Biochemist: A histidine sits on a helix of the target, among leucines, alanines and glutamates. The protein is a cupin type-2 domain-containing protein from Verticillium longisporum, and the minibinder facing it has 64 residues.

Target: MPLRGPVSVTAYKKSTAEIVQIGPMTGYIYEDGSHTDTRVGCATLEIPPGVKGPPMHWHRFHDELFFIVKGTVRFSTPEGDTDLQAGELMVVPPRAVHTFSNPSETEGAEFYMTATPGYYIDYFRMLGKITADRAKLTTAETEHLMALFGTYPPEVESEP

Starting binder: NEKRRLKAEFQRLKMKVHKKFVKTGDEKYFDAVDKINEAFVKFVLAGISDETLERRFKEAMAAV

Modelled complex:
């Protein structure tokens, strides 16, 4: 059995990163798992002043790490809110109900996130396509799309 | 290479299933989601053989 190593490294620059527009938020896709055998993906998201993120949700299969690059990001859970500043990090394991927002009315915010596994980066692409087409999805259609990426509103139970 | 190809096929299948749900409203397309996710978990989390992965992909396709 041949041993194949080492593999190449890959550099990403924001100036040439794939850009997705998700409503008022701008995402920069760096690694979508293509160079990591789907083990990890990463992106950044810029959140304008006062912008709220998605409704509360949880993920069935992946962890997320959110490292704050700029400004303040508010993470909301059923237990309450936590505001994080640049240099601080939130860990969201599978089944943890959460969302995020920018609580500042005057300053932009940005986080750098990783997803493990990296399949979830494709969800950002999907949201960008829907927003670019100006399609308006019903609640049920939105929940179906979320479920395709292992993502559920708090009302959905993770059991049988 | 084969994982990259299958990842692209899963993405196309996800879009197909979503579009069918949007068009029809039929709850069976949530059942298709379960098939896709089951195959996906095996694909990305467990390091299963290509043969098992391809079987799971074909099962997900049949749910559409």
């Amino acid at each position: 059995m041949p041993l194949r190593g080492p593999v190449s490294v890959t550099a990403y620059k924001k100036s040439t990163a794939e850009i997705v527009q998700i409503g008022p938020m701008t995402g920069y896709i760096y690694e979508d798992g293509s160079h990591t055998d789907t083990r990890v993906g990463c992106a950044t998201l810029e959140i304008p002043p006062g912008v709220k993120g998605p409704p509360m949700h949880w993920h069935r299969f992946h962890d997320e790490l959110f490292f704050i690059v700029k400004g303040t990001v508010r993470f909301s859970t059923p237990e309450g809110d936590t505001d994080l500043q640049a240099g601080e990090l939130m860990v969201v394991p599978p089944r943890a109900v959460h969302t995020f927002s920018n609580p500042s009315e005057t300053e932009g915010a940005e986080f750098y996130m990783t997803a493990t596994p990296g399949y979830y980066i494709d969800y950002f692409r999907m949201l960008g396509k829907i927003t670019a087409d100006r399609a308006k999805l019903t609640t049920a259609e939105t929940e179906h799309l979320m479920a395709l990426f292992g993502t559920y509103p708090p009302e959905v139970e993770s059991e049988p | 290479n084969e994982k990259r190809r299958l990842k692209a096929e899963f993405q196309r299948l996800k879009m197909k299933v979503h579009k069918k749900f949007v068009k029809t409203g039929d709850e069976k397309y949530f059942d298709a989601v379960d098939k896709i996710n089951e195959a996906f978990v095996k694909f990305v989390l467990a390091g299963i053989s290509d043969e098992t992965l391809e079987r799971r992909f074909k099962e997900a396709m049949a749910a559409v």

How do they meet?

Structural biologist: The binder's first and second helices lie against that histidine, the target's H144, and nearby L148. The second continues toward the target's F61 and P117. All structures and binding changes here are computed predictions, not measurements.

Biochemist: The first trial is V17I, on the first helix, where the valine grazes the target's H144.

Structural biologist: Predicted binding is improved, making this the running best. Isoleucine also just brushes H144, while the binder's Q11 gains contact with the target's D122. The larger side chain may subtly adjust the helix.

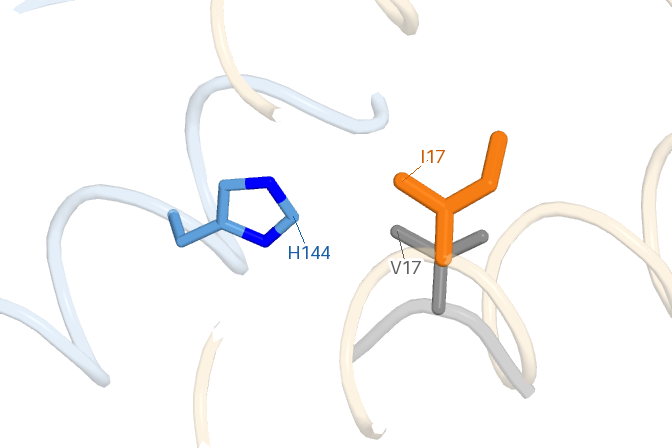
V17I beside H144, with the old side chain gray, the new one orange and target residues blue. Only one of the repeated predictions is pictured each time, with dashes for its possible hydrogen bonds; some don't hold up in repeat predictions, and the text doesn't count them.

Biochemist: What about I17H, at that same glancing contact?

Structural biologist: It is a poorer predicted binder, so I17 stays. Histidine hardly reaches H144 either; the contacts don't explain the difference.

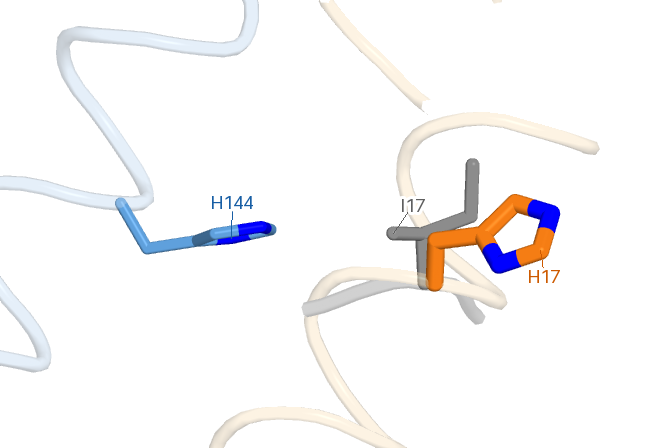
I17H near the target's H144.

Biochemist: Next is K3V/Y29L. K3, on the first helix, rests on the target's D37. Y29, on the second, touches the target's H144 and hydrogen-bonds to it through the backbone.

Structural biologist: The pair is computed to be unfavorable. Both new residues keep those contacts, as expected for a backbone bond. Losing a positive charge beside an aspartate may matter, but the replacements aren't separated here.

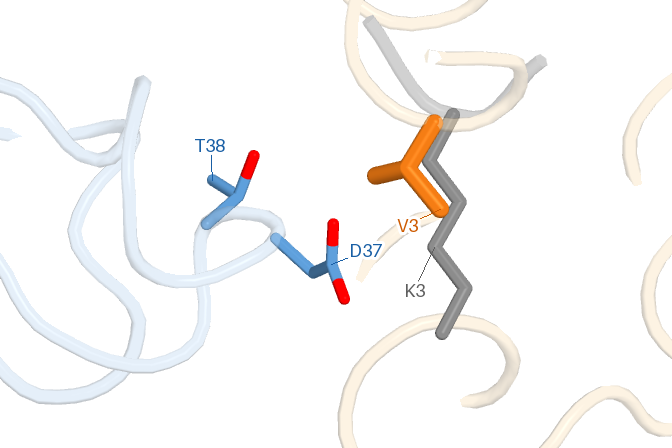
K3V with the target's D37 and T38.

Biochemist: And H18S/V33A/L45Y? H18 hydrogen-bonds to the target's H144 and lies against E141 and L145. On the second helix, V33 covers the target's A147 and L148, and L45 meets its P117.

Structural biologist: This variant is predicted to bind more tightly and becomes the running best. S18 only skims the target, and A33 keeps just L148. Y45, however, spreads over the target's R39, T116 and P117 and hydrogen-bonds to the R39 backbone. That may outweigh the losses, though this trial alone can't assign credit.

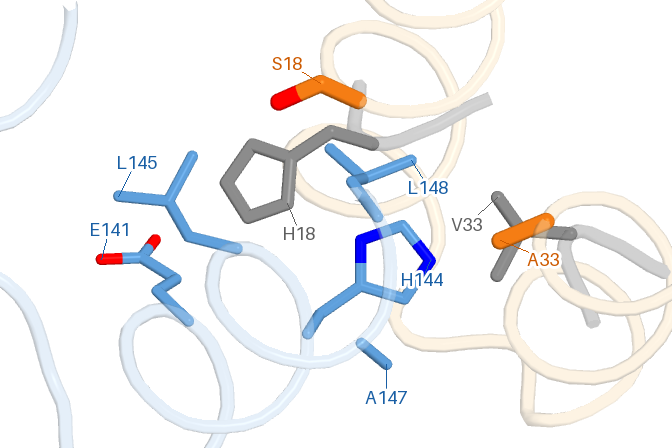
H18S and V33A facing the target's E141, H144, L145, A147 and L148.

Biochemist: Then S18Y/Y45H changes the serine skimming the target's H144 and L148, and the tyrosine bonded to its R39.

Structural biologist: Predicted binding is sharply reduced. Y18 reaches widely, to the target's M126, I130, E141, L145 and L148, but H45 retains only P117. The lost backbone bond or crowding at 18 could be responsible; a broader contact guarantees nothing.

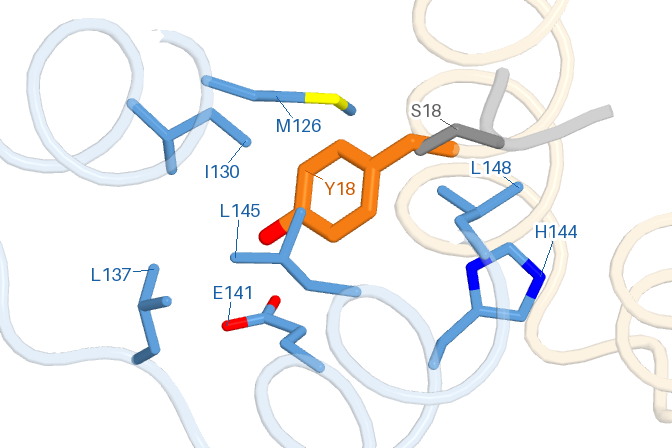
S18Y among the target's M126, I130, E141, H144, L145 and L148.

Biochemist: What does F21V/Y45F do? F21, on the first helix, lies over the target's A140, E141 and H144, and Y45 still holds R39.

Structural biologist: It is predicted to destabilize the complex greatly. V21 gives up the ring's packing, leaving a backbone bond to H144. F45 keeps T116 and P117 but loses R39, presumably for lack of a hydroxyl. Either loss could be costly.

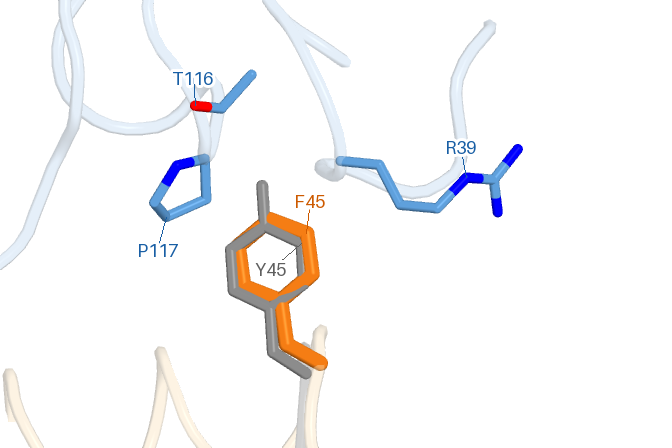
Y45F beside the target's R39, T116 and P117.

Biochemist: In F10W/F40L, both phenylalanines, one on each helix, touch the target's Y119. F40 also meets its T38.

Structural biologist: That design is predicted to bind more weakly. Both new side chains still reach Y119, but L40 misses T38. The smaller leucine may underfill its space, or tryptophan may fit awkwardly.

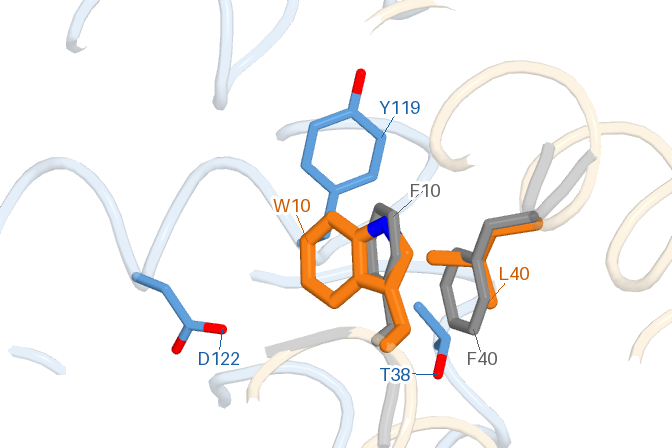
F10W and F40L with the target's T38, Y119 and D122.

Biochemist: What about Y45M alone, replacing the ring that spans the target's R39, T116 and P117?

Structural biologist: It is a much poorer predicted binder. Methionine touches only P117, and the binder's V44 loses R39 too. This isolates position 45, suggesting that flexible hydrophobic bulk can't substitute for a ring bearing a hydrogen-bonding hydroxyl.

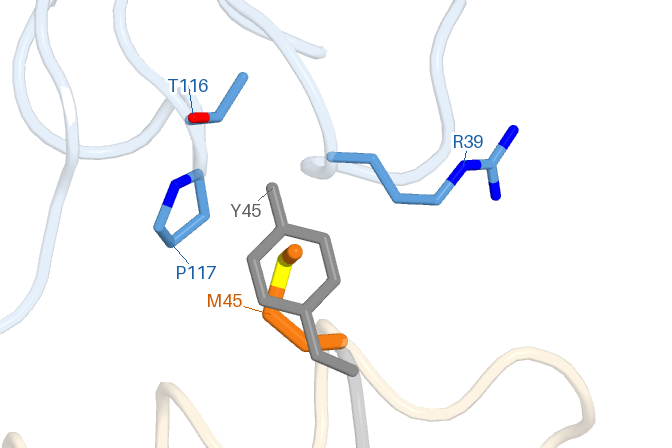
Y45M against the target's R39, T116 and P117.

Biochemist: Now I17E/D34K/E38R. I17 currently touches the target's L148. On the second helix, D34 forms a salt bridge with the target's R60, and E38 rests on its F61.

Structural biologist: Predicted binding is greatly reduced. The model finds no reliable placement, so new contacts can't be read. Positive charges near R60 could repel it, and glutamate is a poor neighbor for leucine.

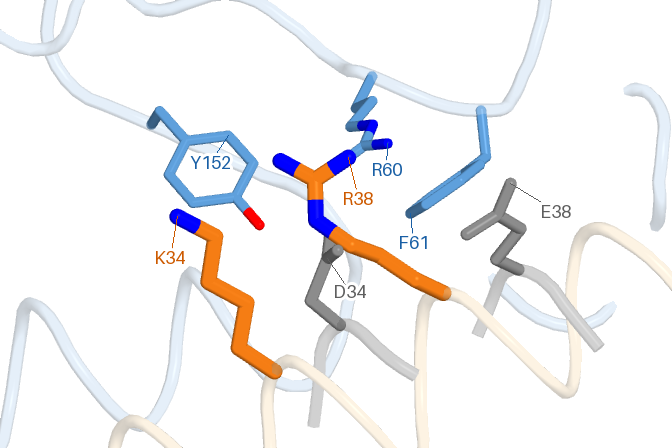
D34K and E38R laid onto the earlier design's pose, near the target's R60, F61 and Y152.

Biochemist: And K7Q? This first-helix lysine pairs with the target's D32 and D122, bonds to the D32 backbone and touches T38, though the target's positive R125 is close.

Structural biologist: The replacement is computed to be unfavorable. Glutamine hydrogen-bonds to T38 but loses both aspartates. Their attraction apparently outweighs any repulsion from R125.

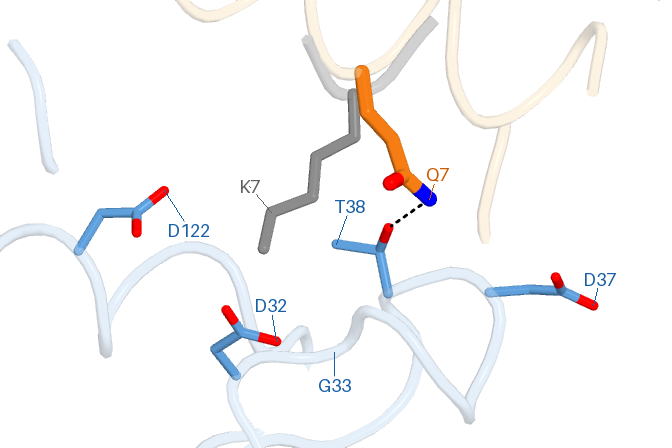
K7Q near the target's D32, D37, T38 and D122.

Biochemist: N37Q/F40R/V41E falls along the second helix. The binder's N37 bonds to the backbone of the target's A147 and L148. N37 and V41 both touch the target's F61, and F40 meets its T38 and Y119.

Structural biologist: This is predicted to bind far more weakly, and no trustworthy pose emerges. Charges probably suit those aromatic neighbors badly, and glutamine may be too long for asparagine's bonds. The individual effects are unknown.

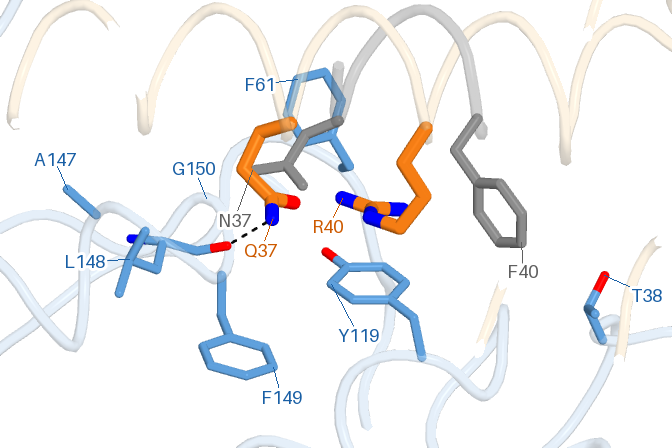
N37Q and F40R with the target's T38, F61, Y119, A147 and L148.

Biochemist: What happens with S18H, where the serine hardly reaches the target's H144 and L148?

Structural biologist: It is predicted to stabilize the complex and is carried forward. The restored histidine hydrogen-bonds to H144 and fits against E141, L145 and L148, while the binder's K14 regains L148. Histidine seems to combine suitable bulk with polarity. The earlier H18S probably rode along on its companions.

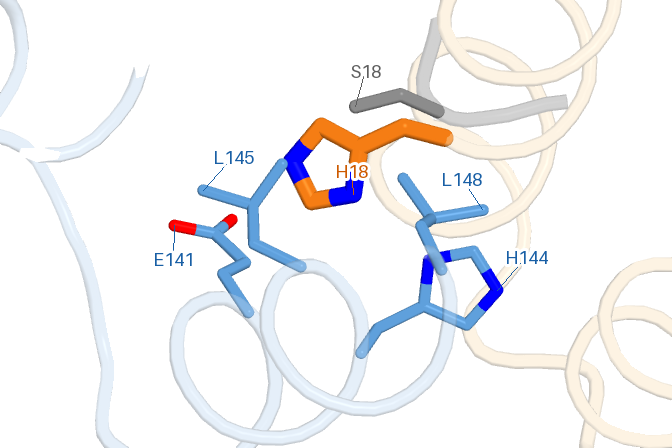
S18H with the target's E141, H144, L145 and L148.

Biochemist: Next comes V22Q/F40N. V22, on the first helix, touches the target's E141, and F40 lies on its T38 and Y119.

Structural biologist: Predicted binding is reduced. Q22 keeps E141, but N40 makes no lasting contact. The missing ring is a plausible cause, consistent with the other trials at 40, though none changes it alone.

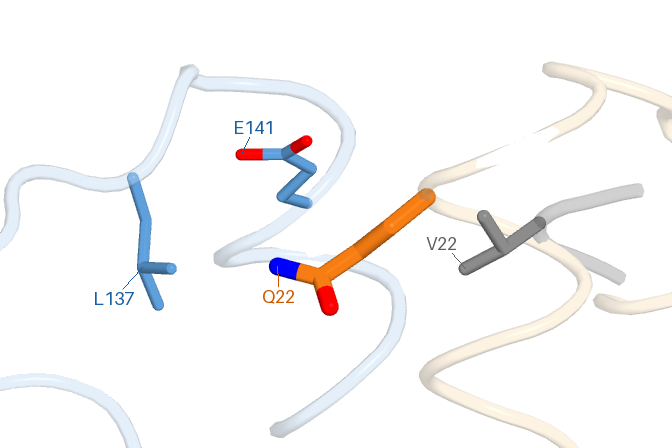
V22Q beside the target's L137 and E141.

Biochemist: How does K3V fare by itself, with the lysine resting on the target's D37?

Structural biologist: It is computed to be strongly unfavorable. Valine still touches D37, yet distant Y45 in the binder loses the target's R39 and T116. The binder may shift, but the local contacts don't say why.

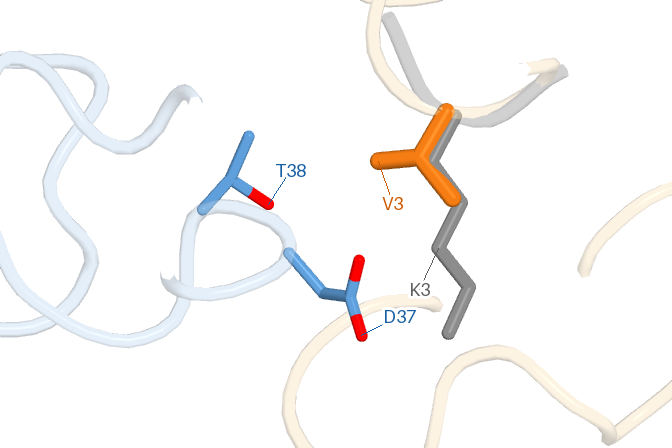
K3V next to the target's D37 and T38.

Biochemist: And A33V/A46R? A33 touches the target's L148. A46, in the loop after the second helix, has no stable partner.

Structural biologist: This is a better predicted binder and the new running best. Valine again covers both A147 and L148, probably filling that hydrophobic patch better. R46 makes no consistent contact, but an indirect contribution can't be excluded.

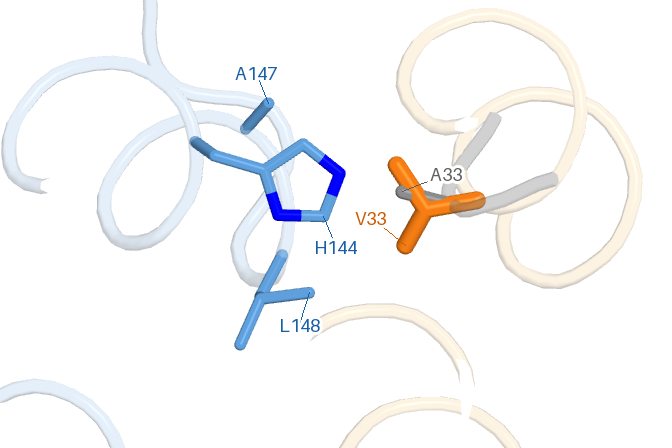
A33V facing the target's H144, A147 and L148.

Biochemist: What about N1S, at the binder's tip, which has no regular contact with the target?

Structural biologist: Predicted binding is essentially unchanged, so N1 stays. Serine doesn't engage the target either.

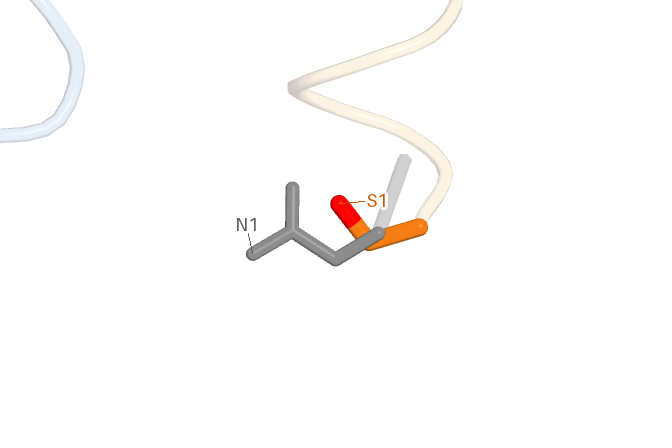
N1S, with no target residue close enough to draw.

Biochemist: In K14I/H18I/E38Q, K14 on the first helix touches the target's L148 and bonds to its backbone. H18 bonds to the target's H144, and E38 meets its F61.

Structural biologist: The combination is predicted to destabilize the complex severely, leaving the binder's placement uncertain. Isoleucine side chains can't make either hydrogen bond, which may explain it, although E38Q could contribute.

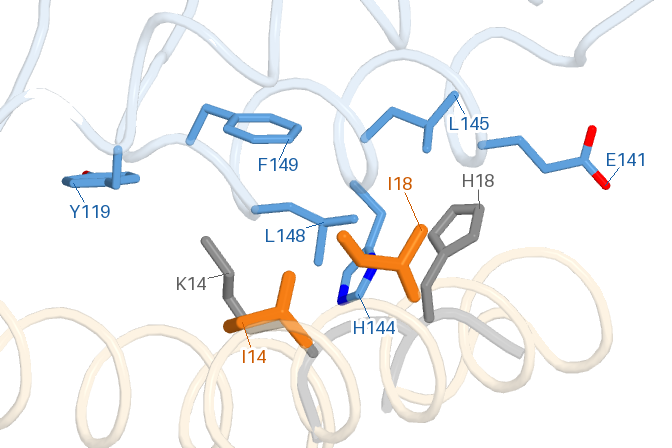
K14I and H18I laid onto the earlier design's pose, near the target's Y119, H144, L145, L148 and F149.

Biochemist: And K3V/K42D? K3 now has a salt bridge to the target's D37, while K42, on the second helix, makes no sustained contact.

Structural biologist: Predicted binding is about the same, and the running best stands. V3 touches D37 without the bridge, D42 stays clear, and Y45 keeps its hold and regains the target's T116. The cost of K3V therefore seems to depend on context, through either K42D or the preceding A33V/A46R.

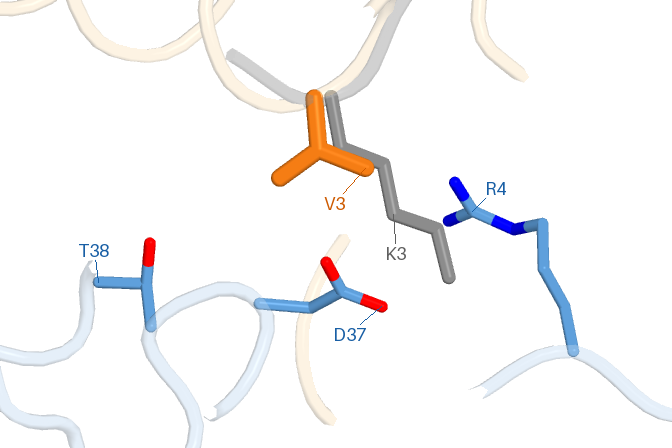
K3V with the target's R4, D37 and T38.

Biochemist: Which design is best overall?

Structural biologist: The one from the A33V/A46R trial. With positions 18 and 33 restored, it differs from the start by V17I/L45Y/A46R. It is predicted to bind far more tightly, with a confidently modelled interface.

Final binder: NEKRRLKAEFQRLKMKIHKKFVKTGDEKYFDAVDKINEAFVKFVYRGISDETLERRFKEAMAAV

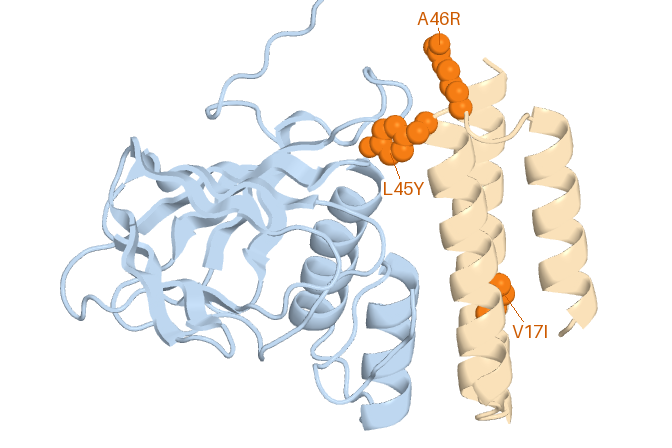
The final complex, with the target pale blue, the binder pale orange and side chains that differ from the start as orange spheres.

Biochemist: So what does this target want from a binder?

Structural biologist: The predictions favor hydrophobic packing held in place by hydrogen bonds. The clearest preferences come from single replacements: tyrosine at 45 for the target's R39 backbone and P117, histidine at 18 for its H144, lysine at 7 near its aspartates, and isoleucine at 17.

Combined replacements suggest keeping F21 over the target's H144, V33 on its A147 and L148, and the binder's K14 and N37 bonded to that stretch of backbone. They also support F40 by the target's T38 and Y119, V41 on its F61, and an acidic residue at 34 facing its R60.

The predictions argue against losing the tyrosine at 45, shrinking the phenylalanines, charging positions 40 and 41, or placing positive charges by R60. Lysine is the safer choice at 3, although its value varies with the rest of the binder.